The binder covers an exposed β-strand on a bacterial TIR domain-containing protein, along with the loop that follows it and parts of the helices on either side. It is a 66-residue minibinder whose first strand pairs with that target strand. All structures and binding outcomes here are computed predictions, and none has been measured.

Target sequence: MPVFISYRAKDREIALKIARKFREYSIEFYLDVIDEESINSTSNITEIITKNIKRCTHLIAIISPNTKGSWWVPFEIGEANIINRRICSFAYNTNGYSLTKSNMYLYKSFLPEYLHKWPILLNEKDVDNFILRYNQDNRNNVLLDSINGDSNRFGTLTKEGADDFHNKLKAML

Starting binder: EPEPVVYFQIHYNPSTGKSEYTYGLDDDQQVSNVEIDPDLPDVLKKDGKWYELTPDNRLVEIDPPQ

The two are predicted to dock like this:
Amino acid sequence: MPVFISYRAKDREIALKIARKFREYSIEFYLDVIDEESINSTSNITEIITKNIKRCTHLIAIISPNTKGSWWVPFEIGEANIINRRICSFAYNTNGYSLTKSNMYLYKSFLPEYLHKWPILLNEKDVDNFILRYNQDNRNNVLLDSINGDSNRFGTLTKEGADDFHNKLKAML
Amino acid sequence: EPEPVVYFQIHYNPSTGKSEYTYGLDDDQQVSNVEIDPDLPDVLKKDGKWYELTPDNRLVEIDPPQ
Repeated sequence: MPVFISYRAKDREIALKIARKFREYSIEFYLDVIDEESINSTSNITEIITKNIKRCTHLIAIISPNTKGSWWVPFEIGEANIINRRICSFAYNTNGYSLTKSNMYLYKSFLPEYLHKWPILLNEKDVDNFILRYNQDNRNNVLLDSINGDSNRFGTLTKEGADDFHNKLKAML
Repeated sequence: EPEPVVYFQIHYNPSTGKSEYTYGLDDDQQVSNVEIDPDLPDVLKKDGKWYELTPDNRLVEIDPPQ
């Protein structure tokens, strides 16, 4: 069950910490970044992103003040949503004021309202709870189907299955 | 002057226990298997030379890490 990790280059330290924890738990991941300031390039970037998101069952978006003005982080989230991938955010503040469950709704400038549809991870304990939910689904083969191929291709994941994951993970946070 | 990297990916494969690096300026992709040191962010090897990926997505040639 590969995880797509979406981040802005300035958030790399946090993205690498999450990736190291996934490595400790033998979780396959794709850690992708686009330099949006250097892009004058062709449609090839869109095709690469789409292909890599299709390989994954989960997407984690790293969200911070550095995400402001990103075109590609919201694009990646939108693609994952429409193909029923499991979506969550890891959100943190860069200015020394920590995000909490009680205050995160105040930080709309970099944590837009629509991200609250999906689980929001605020700390390492919340990442551990993501891994627990992930492992429960993996052990129960929730994302694997023994039918003749279509459900096992990740391209046929259901909205109901994604909604179930989102609700269960939110209850654990 | 360091060239900007348009796209960068690390793919961790649990079956091999290794990470693969892919990067491009446009359509150019290269893969290097390098042991990741938690204290050395984004160090990679290409054509016998060592590079560090800067926070602004540029490859800078470095001396071989220890």

At the start, binder Val6, Phe8, Ile10 and Tyr12 make backbone hydrogen bonds with target Asp35, Val33, Leu31 and Phe29, respectively. Each trial makes a change to the incumbent, meaning the best design so far, and is judged against it.

## Trial 1: P55E

P55E makes essentially no difference to predicted binding. Binder Pro55 sits in a loop that only grazes target Ala9, Lys10 and Arg12, and glutamate likewise just brushes Ala9 and Arg12. An acid near an arginine could form a salt bridge, but none appears. The starting design remains the incumbent.

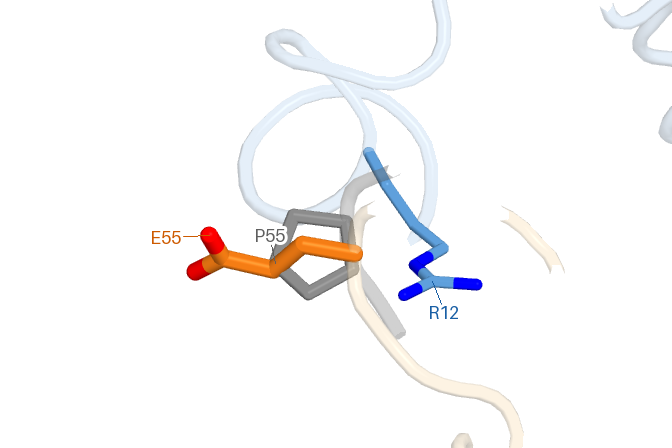
P55E near target Arg12, with the old side chain in gray, the new one in orange and the target in blue. Each close-up shows one of several predicted models, with close polar atoms joined by dashes; the text counts only contacts that most of the models share.

## Trial 2: Y7Q

By the model's reckoning, the Y7Q variant is a weaker binder than the incumbent. Tyr7, on the binder's first strand, hydrogen bonds to target Asp32 and Asn52 and rests against Asp32 and Ile48. With glutamine, the binder cannot be placed reliably. Glutamine can hydrogen bond too, so the ring's reach and surface are probably what is missed.

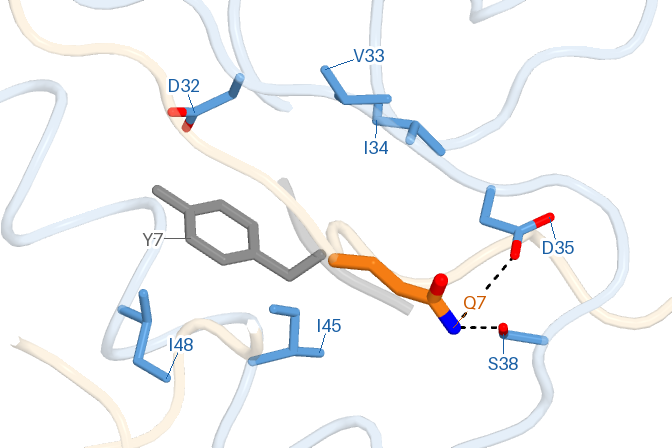
Y7Q with target Asp32, Ile45 and Ile48.

## Trial 3: Y7N

The Y7N variant is predicted to bind the target worse. Asparagine is shorter still, and seems unlikely to span target Asp32 and Asn52 as tyrosine does. The complex is again too uncertain to read new contacts from, and the binder keeps Tyr7.

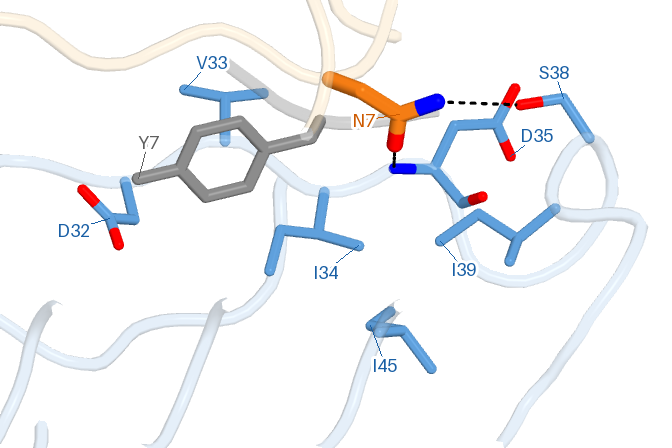
Y7N with target Asp32, Ile34 and Ile45.

## Trial 4: F8S

F8S improves the binder's predicted hold on the target. On the first strand, Phe8 pairs with the backbone of target Val33 and also leans on that residue, whereas serine keeps only the backbone bond. Binder Thr54 also loses its hydrogen bond to target Arg12. Lost contacts don't explain a gain, though a small polar side chain may suit this spot better than a hydrophobic one. F8S is carried forward.

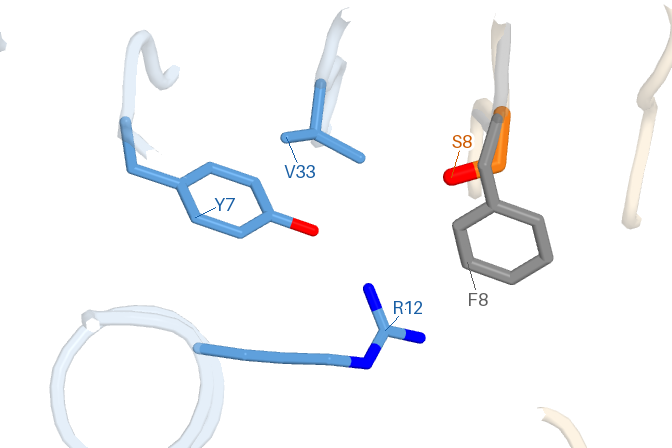
F8S with the target's Tyr7, Arg12 and Val33.

## Trial 5: I10A

The I10A variant is computed to be a weaker binder than the new incumbent. Binder Ile10, midway along the paired strand, meets target Leu31 through both a backbone hydrogen bond and close packing. Alanine gives no dependable binding geometry, plausibly because a methyl group covers too little of the leucine. Ile10 stays.

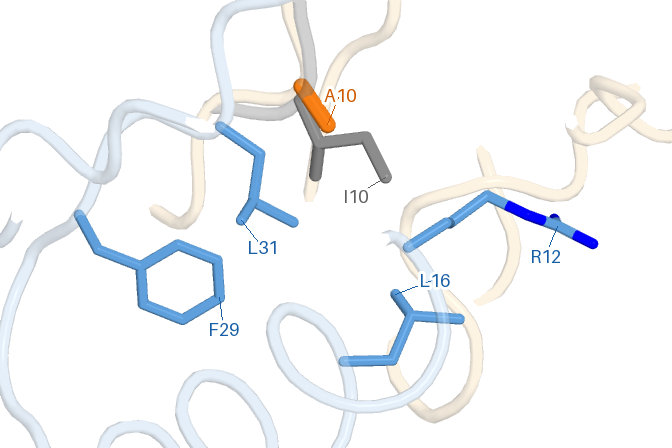
I10A with target Leu16, Phe29 and Leu31.

## Trial 6: H11F

The H11F variant is expected to bind far worse. His11, on the binder's first strand, hydrogen bonds to target Glu28 and Tyr30. Phenylalanine offers a ring without polar atoms, and the prediction no longer settles on a trustworthy complex. That suggests the hydrogen bonds matter more than the ring alone, and His11 is retained.

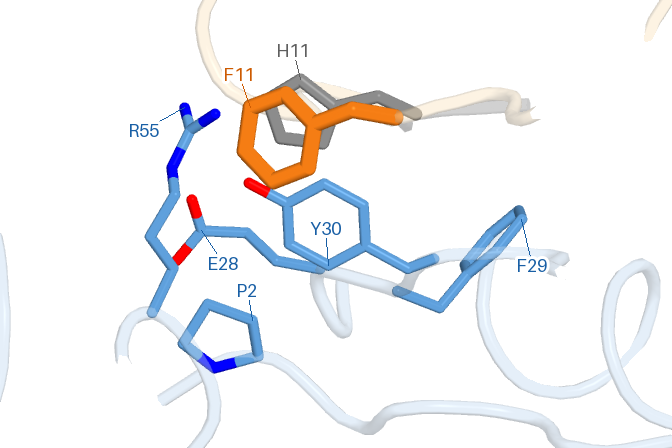
H11F with target Glu28, Phe29 and Tyr30.

## Trial 7: Y12Q

Y12Q makes predicted binding much worse. Binder Tyr12 pairs with the backbone of target Phe29 and nestles among Arg23, Ser26, Ile27 and Phe29. Glutamine leaves the binder's placement uncertain. A flexible amide is presumably a poor substitute for a flat ring at this end of the strand, and the change is dropped.

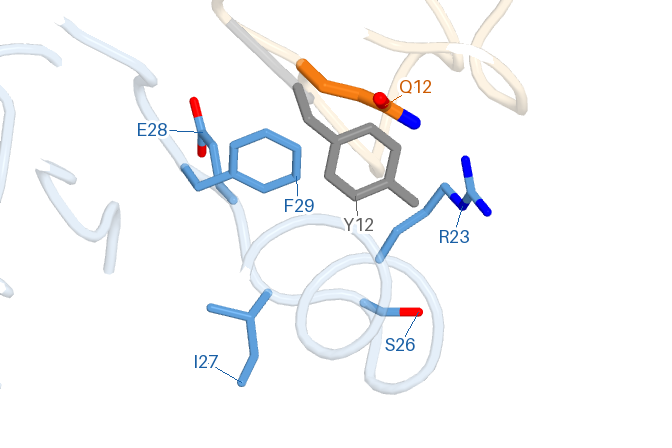
Y12Q with target Arg23, Ser26, Ile27 and Phe29.

## Trial 8: S19T

As modelled, the S19T variant is a far stronger binder than the incumbent. Ser19, on the binder's second strand, hydrogen bonds to target Arg23, while threonine makes no consistent target contact. The contacts therefore don't account for the result. Threonine is β-branched and generally favors strands, so it may steady the binder's own sheet. S19T joins F8S in the incumbent.

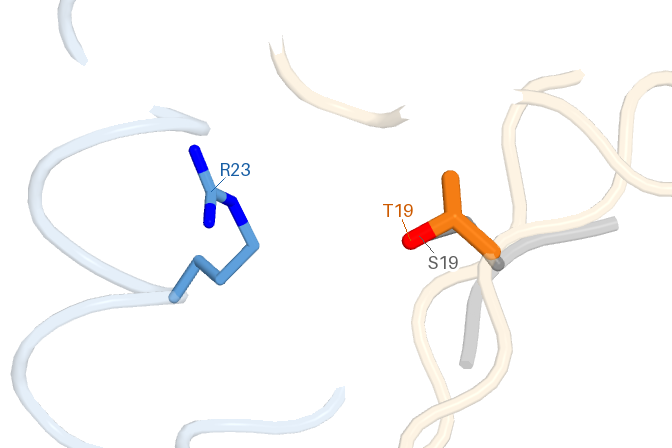
S19T with target Arg23.

## Trial 9: S8V

The S8V variant is predicted to bind far worse. Valine keeps the backbone bond to target Val33 and restores packing against it, but binder Pro14 loses contact with target Ile27, and binder Pro41 with target Leu16. Both phenylalanine and valine press on Val33 and both trail serine, so hydrophobic bulk here may shift how the binder sits. Ser8 stays.

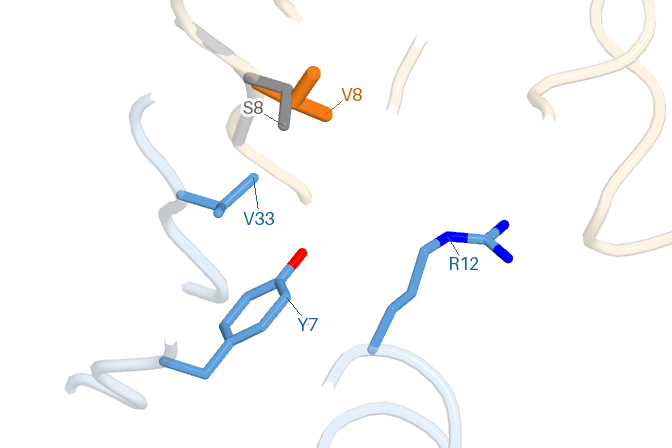
S8V with the target's Tyr7, Arg12 and Val33.

## Trial 10: G24M

G24M makes the binder bind better in the prediction. Gly24, on its second strand, has no lasting contact with the target, whereas methionine reaches Ile45 on a target helix. The likely benefit is a flexible hydrophobic side chain covering that isoleucine, though replacing glycine may also firm up the strand. The incumbent becomes F8S+S19T+G24M.

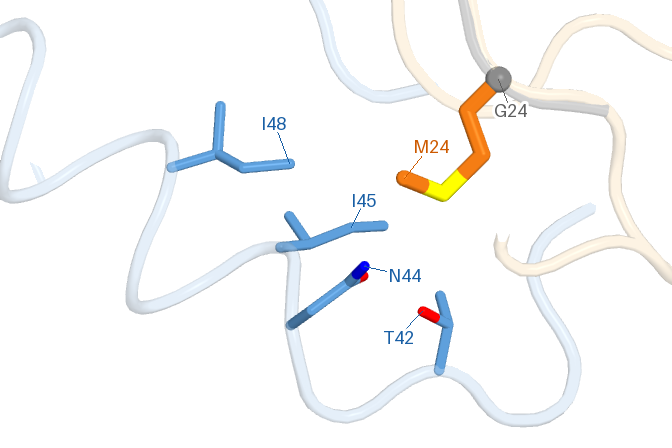
G24M with target Thr42, Asn44, Ile45 and Ile48.

## Trial 11: Y7M

By the model's reckoning, the Y7M variant is a much weaker binder than the incumbent. Binder Tyr7 now lies against target Asp32, Ile45, Ile48 and Ile49, and still hydrogen bonds to Asp32 and Asn52. Methionine keeps only the packing with Asp32 and Ile48. Binder Val6 also parts from target Ser38, and binder Asp39 loses its salt bridge to target Arg23. Hydrophobicity alone appears insufficient, and tyrosine remains.

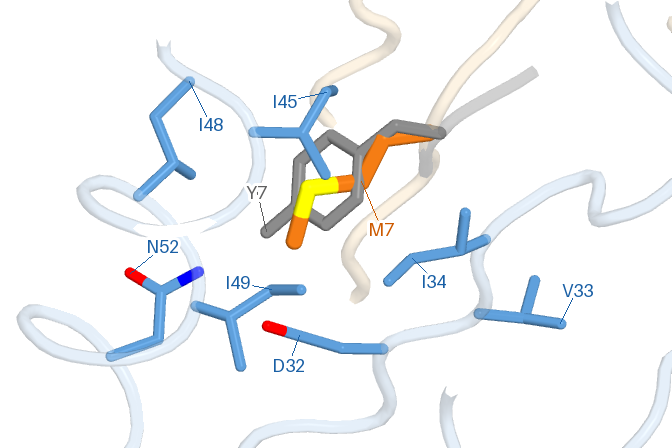
Y7M with target Asp32, Ile45, Ile48, Ile49 and Asn52.

## Trial 12: I10E

The I10E variant is computed to bind far worse. Glutamate preserves the backbone bond and packing with target Leu31, but contacts elsewhere rearrange. Binder Gln9 and Thr19 gain hydrogen bonds to target Asn52 and Arg23, respectively, and binder Leu53 meets target Arg12, while binder Pro38 and Asp39 lose their contacts with Arg23. The cost of putting a charge against leucine probably outweighs the gains. Together with the alanine result, this points to a need for hydrophobic bulk, and Ile10 is kept.

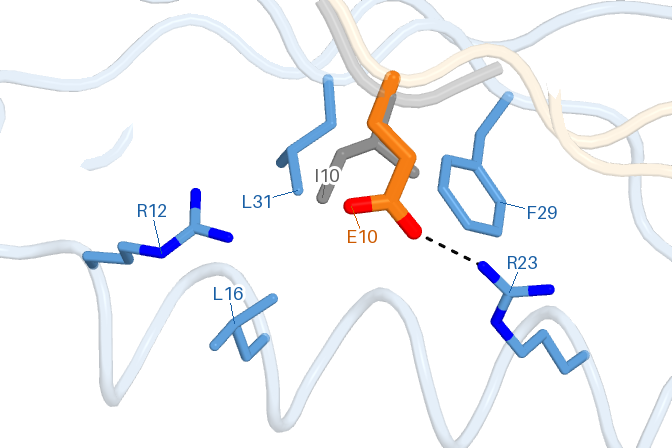
I10E with target Arg12, Leu16, Arg23 and Leu31.

## Trial 13: V5Y

V5Y sharply weakens predicted binding. Binder Val5, in the loop before the first strand, only skims target Asp35, and so does tyrosine. Binder Val6 even gains contact with target Ile45, and binder His11 with target Glu28. These contacts leave the drop unexplained, and the incumbent stands.

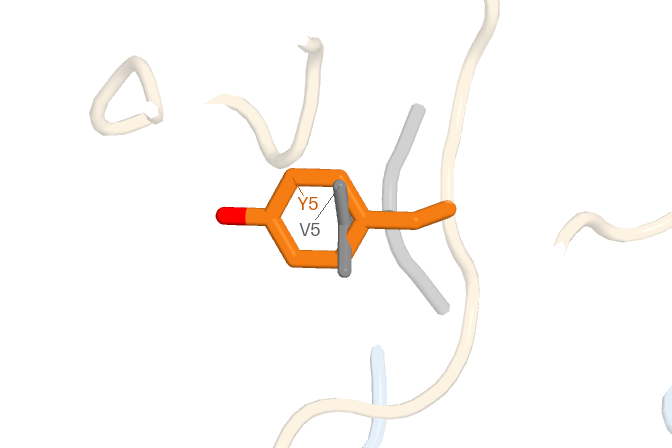
V5Y, with no target residue close enough to be drawn.

## Trial 14: Y7I

The Y7I variant is modelled as a far weaker binder than the incumbent. Isoleucine still touches target Ile45 and Ile48, but gives up packing with Asp32 and Ile49 and the hydrogen bonds to Asp32 and Asn52. Binder His11 gains packing with target Glu28, while binder Val6 loses target Ser38. Even a good strand former apparently cannot replace tyrosine's ring and polar tip, so the change is discarded.

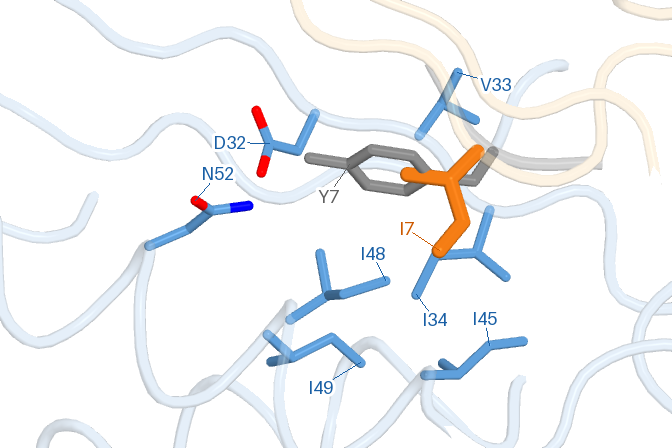
Y7I with target Asp32, Ile45, Ile48, Ile49 and Asn52.

## Trial 15: Y7L

The Y7L variant is expected to bind much worse. Leucine also retains just target Ile45 and Ile48, without tyrosine's hydrogen bonds. Binder His11 picks up packing with target Glu28, and target Arg23 gains a hydrogen bond with binder Thr19 but loses its salt bridge with binder Asp39. Tyr7 stays, probably because it combines polar and hydrophobic roles that each replacement only partly fills.

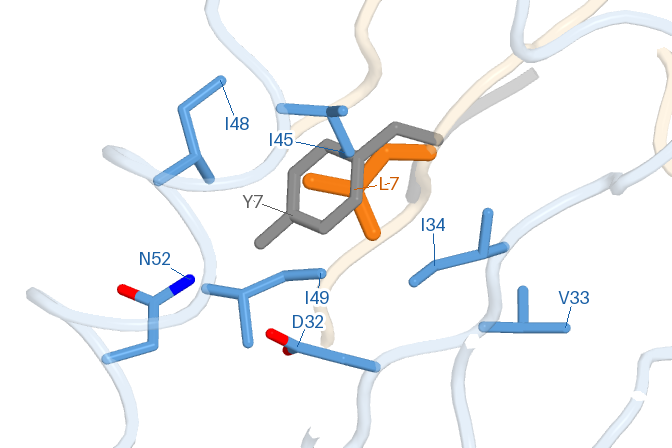
Y7L with target Asp32, Ile45, Ile48, Ile49 and Asn52.

## Trial 16: Y12H

Y12H leaves predicted binding about the same. Histidine holds the backbone bond to target Phe29 and still lies against Arg23 and Phe29, though no longer against Ser26 and Ile27. Set beside glutamine's result, this suggests that an aromatic ring is the useful feature and a smaller one suffices. The incumbent keeps Tyr12.

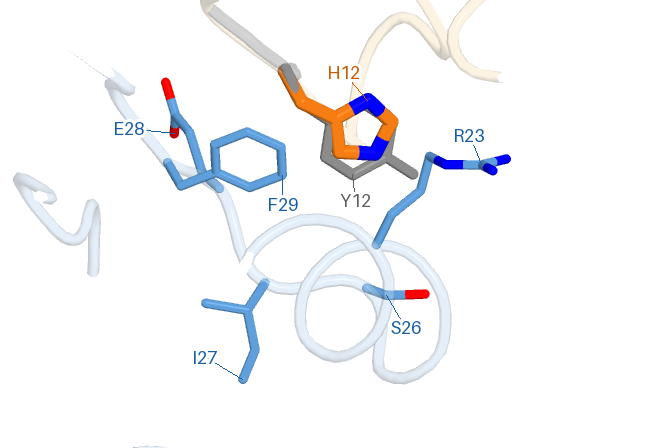
Y12H with target Arg23, Ser26, Ile27 and Phe29.

## What the target wants

The best design overall is F8S+S19T+G24M, predicted to bind far better than the start, with a confidently modelled interface.

Final binder: EPEPVVYSQIHYNPSTGKTEYTYMLDDDQQVSNVEIDPDLPDVLKKDGKWYELTPDNRLVEIDPPQ

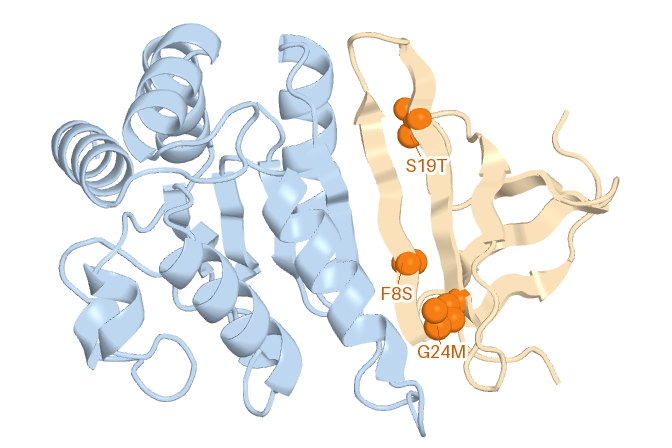
The final complex, with the target in pale blue, the binder in pale orange and the side chains changed by F8S+S19T+G24M as orange spheres.

The predictions favor a binder strand whose positions 6, 8, 10 and 12 pair with the target backbone from Asp35 to Phe29. Along it, they prefer tyrosine at 7 to link target Asp32 and Asn52 with the helical isoleucines, and a small serine at 8. They also favor hydrophobic isoleucine at 10 against target Leu31, hydrogen-bonding histidine at 11 for target Glu28 and Tyr30, and tyrosine or histidine at 12 against target Arg23 and Phe29.

On the binder's second strand, threonine is favored at 19 and methionine at 24, the latter reaching target Ile45. Binder Asp39 and Asp42 add salt bridges to target Arg23 and Arg12, though no trial tests them directly.

In the binder, the predictions disfavor amide or aliphatic side chains at 7, phenylalanine or valine at 8, alanine or glutamate at 10, phenylalanine at 11, glutamine at 12 and tyrosine at 5. Added contact alone is a poor guide on this surface, since several variants gain contacts and still lose predicted affinity.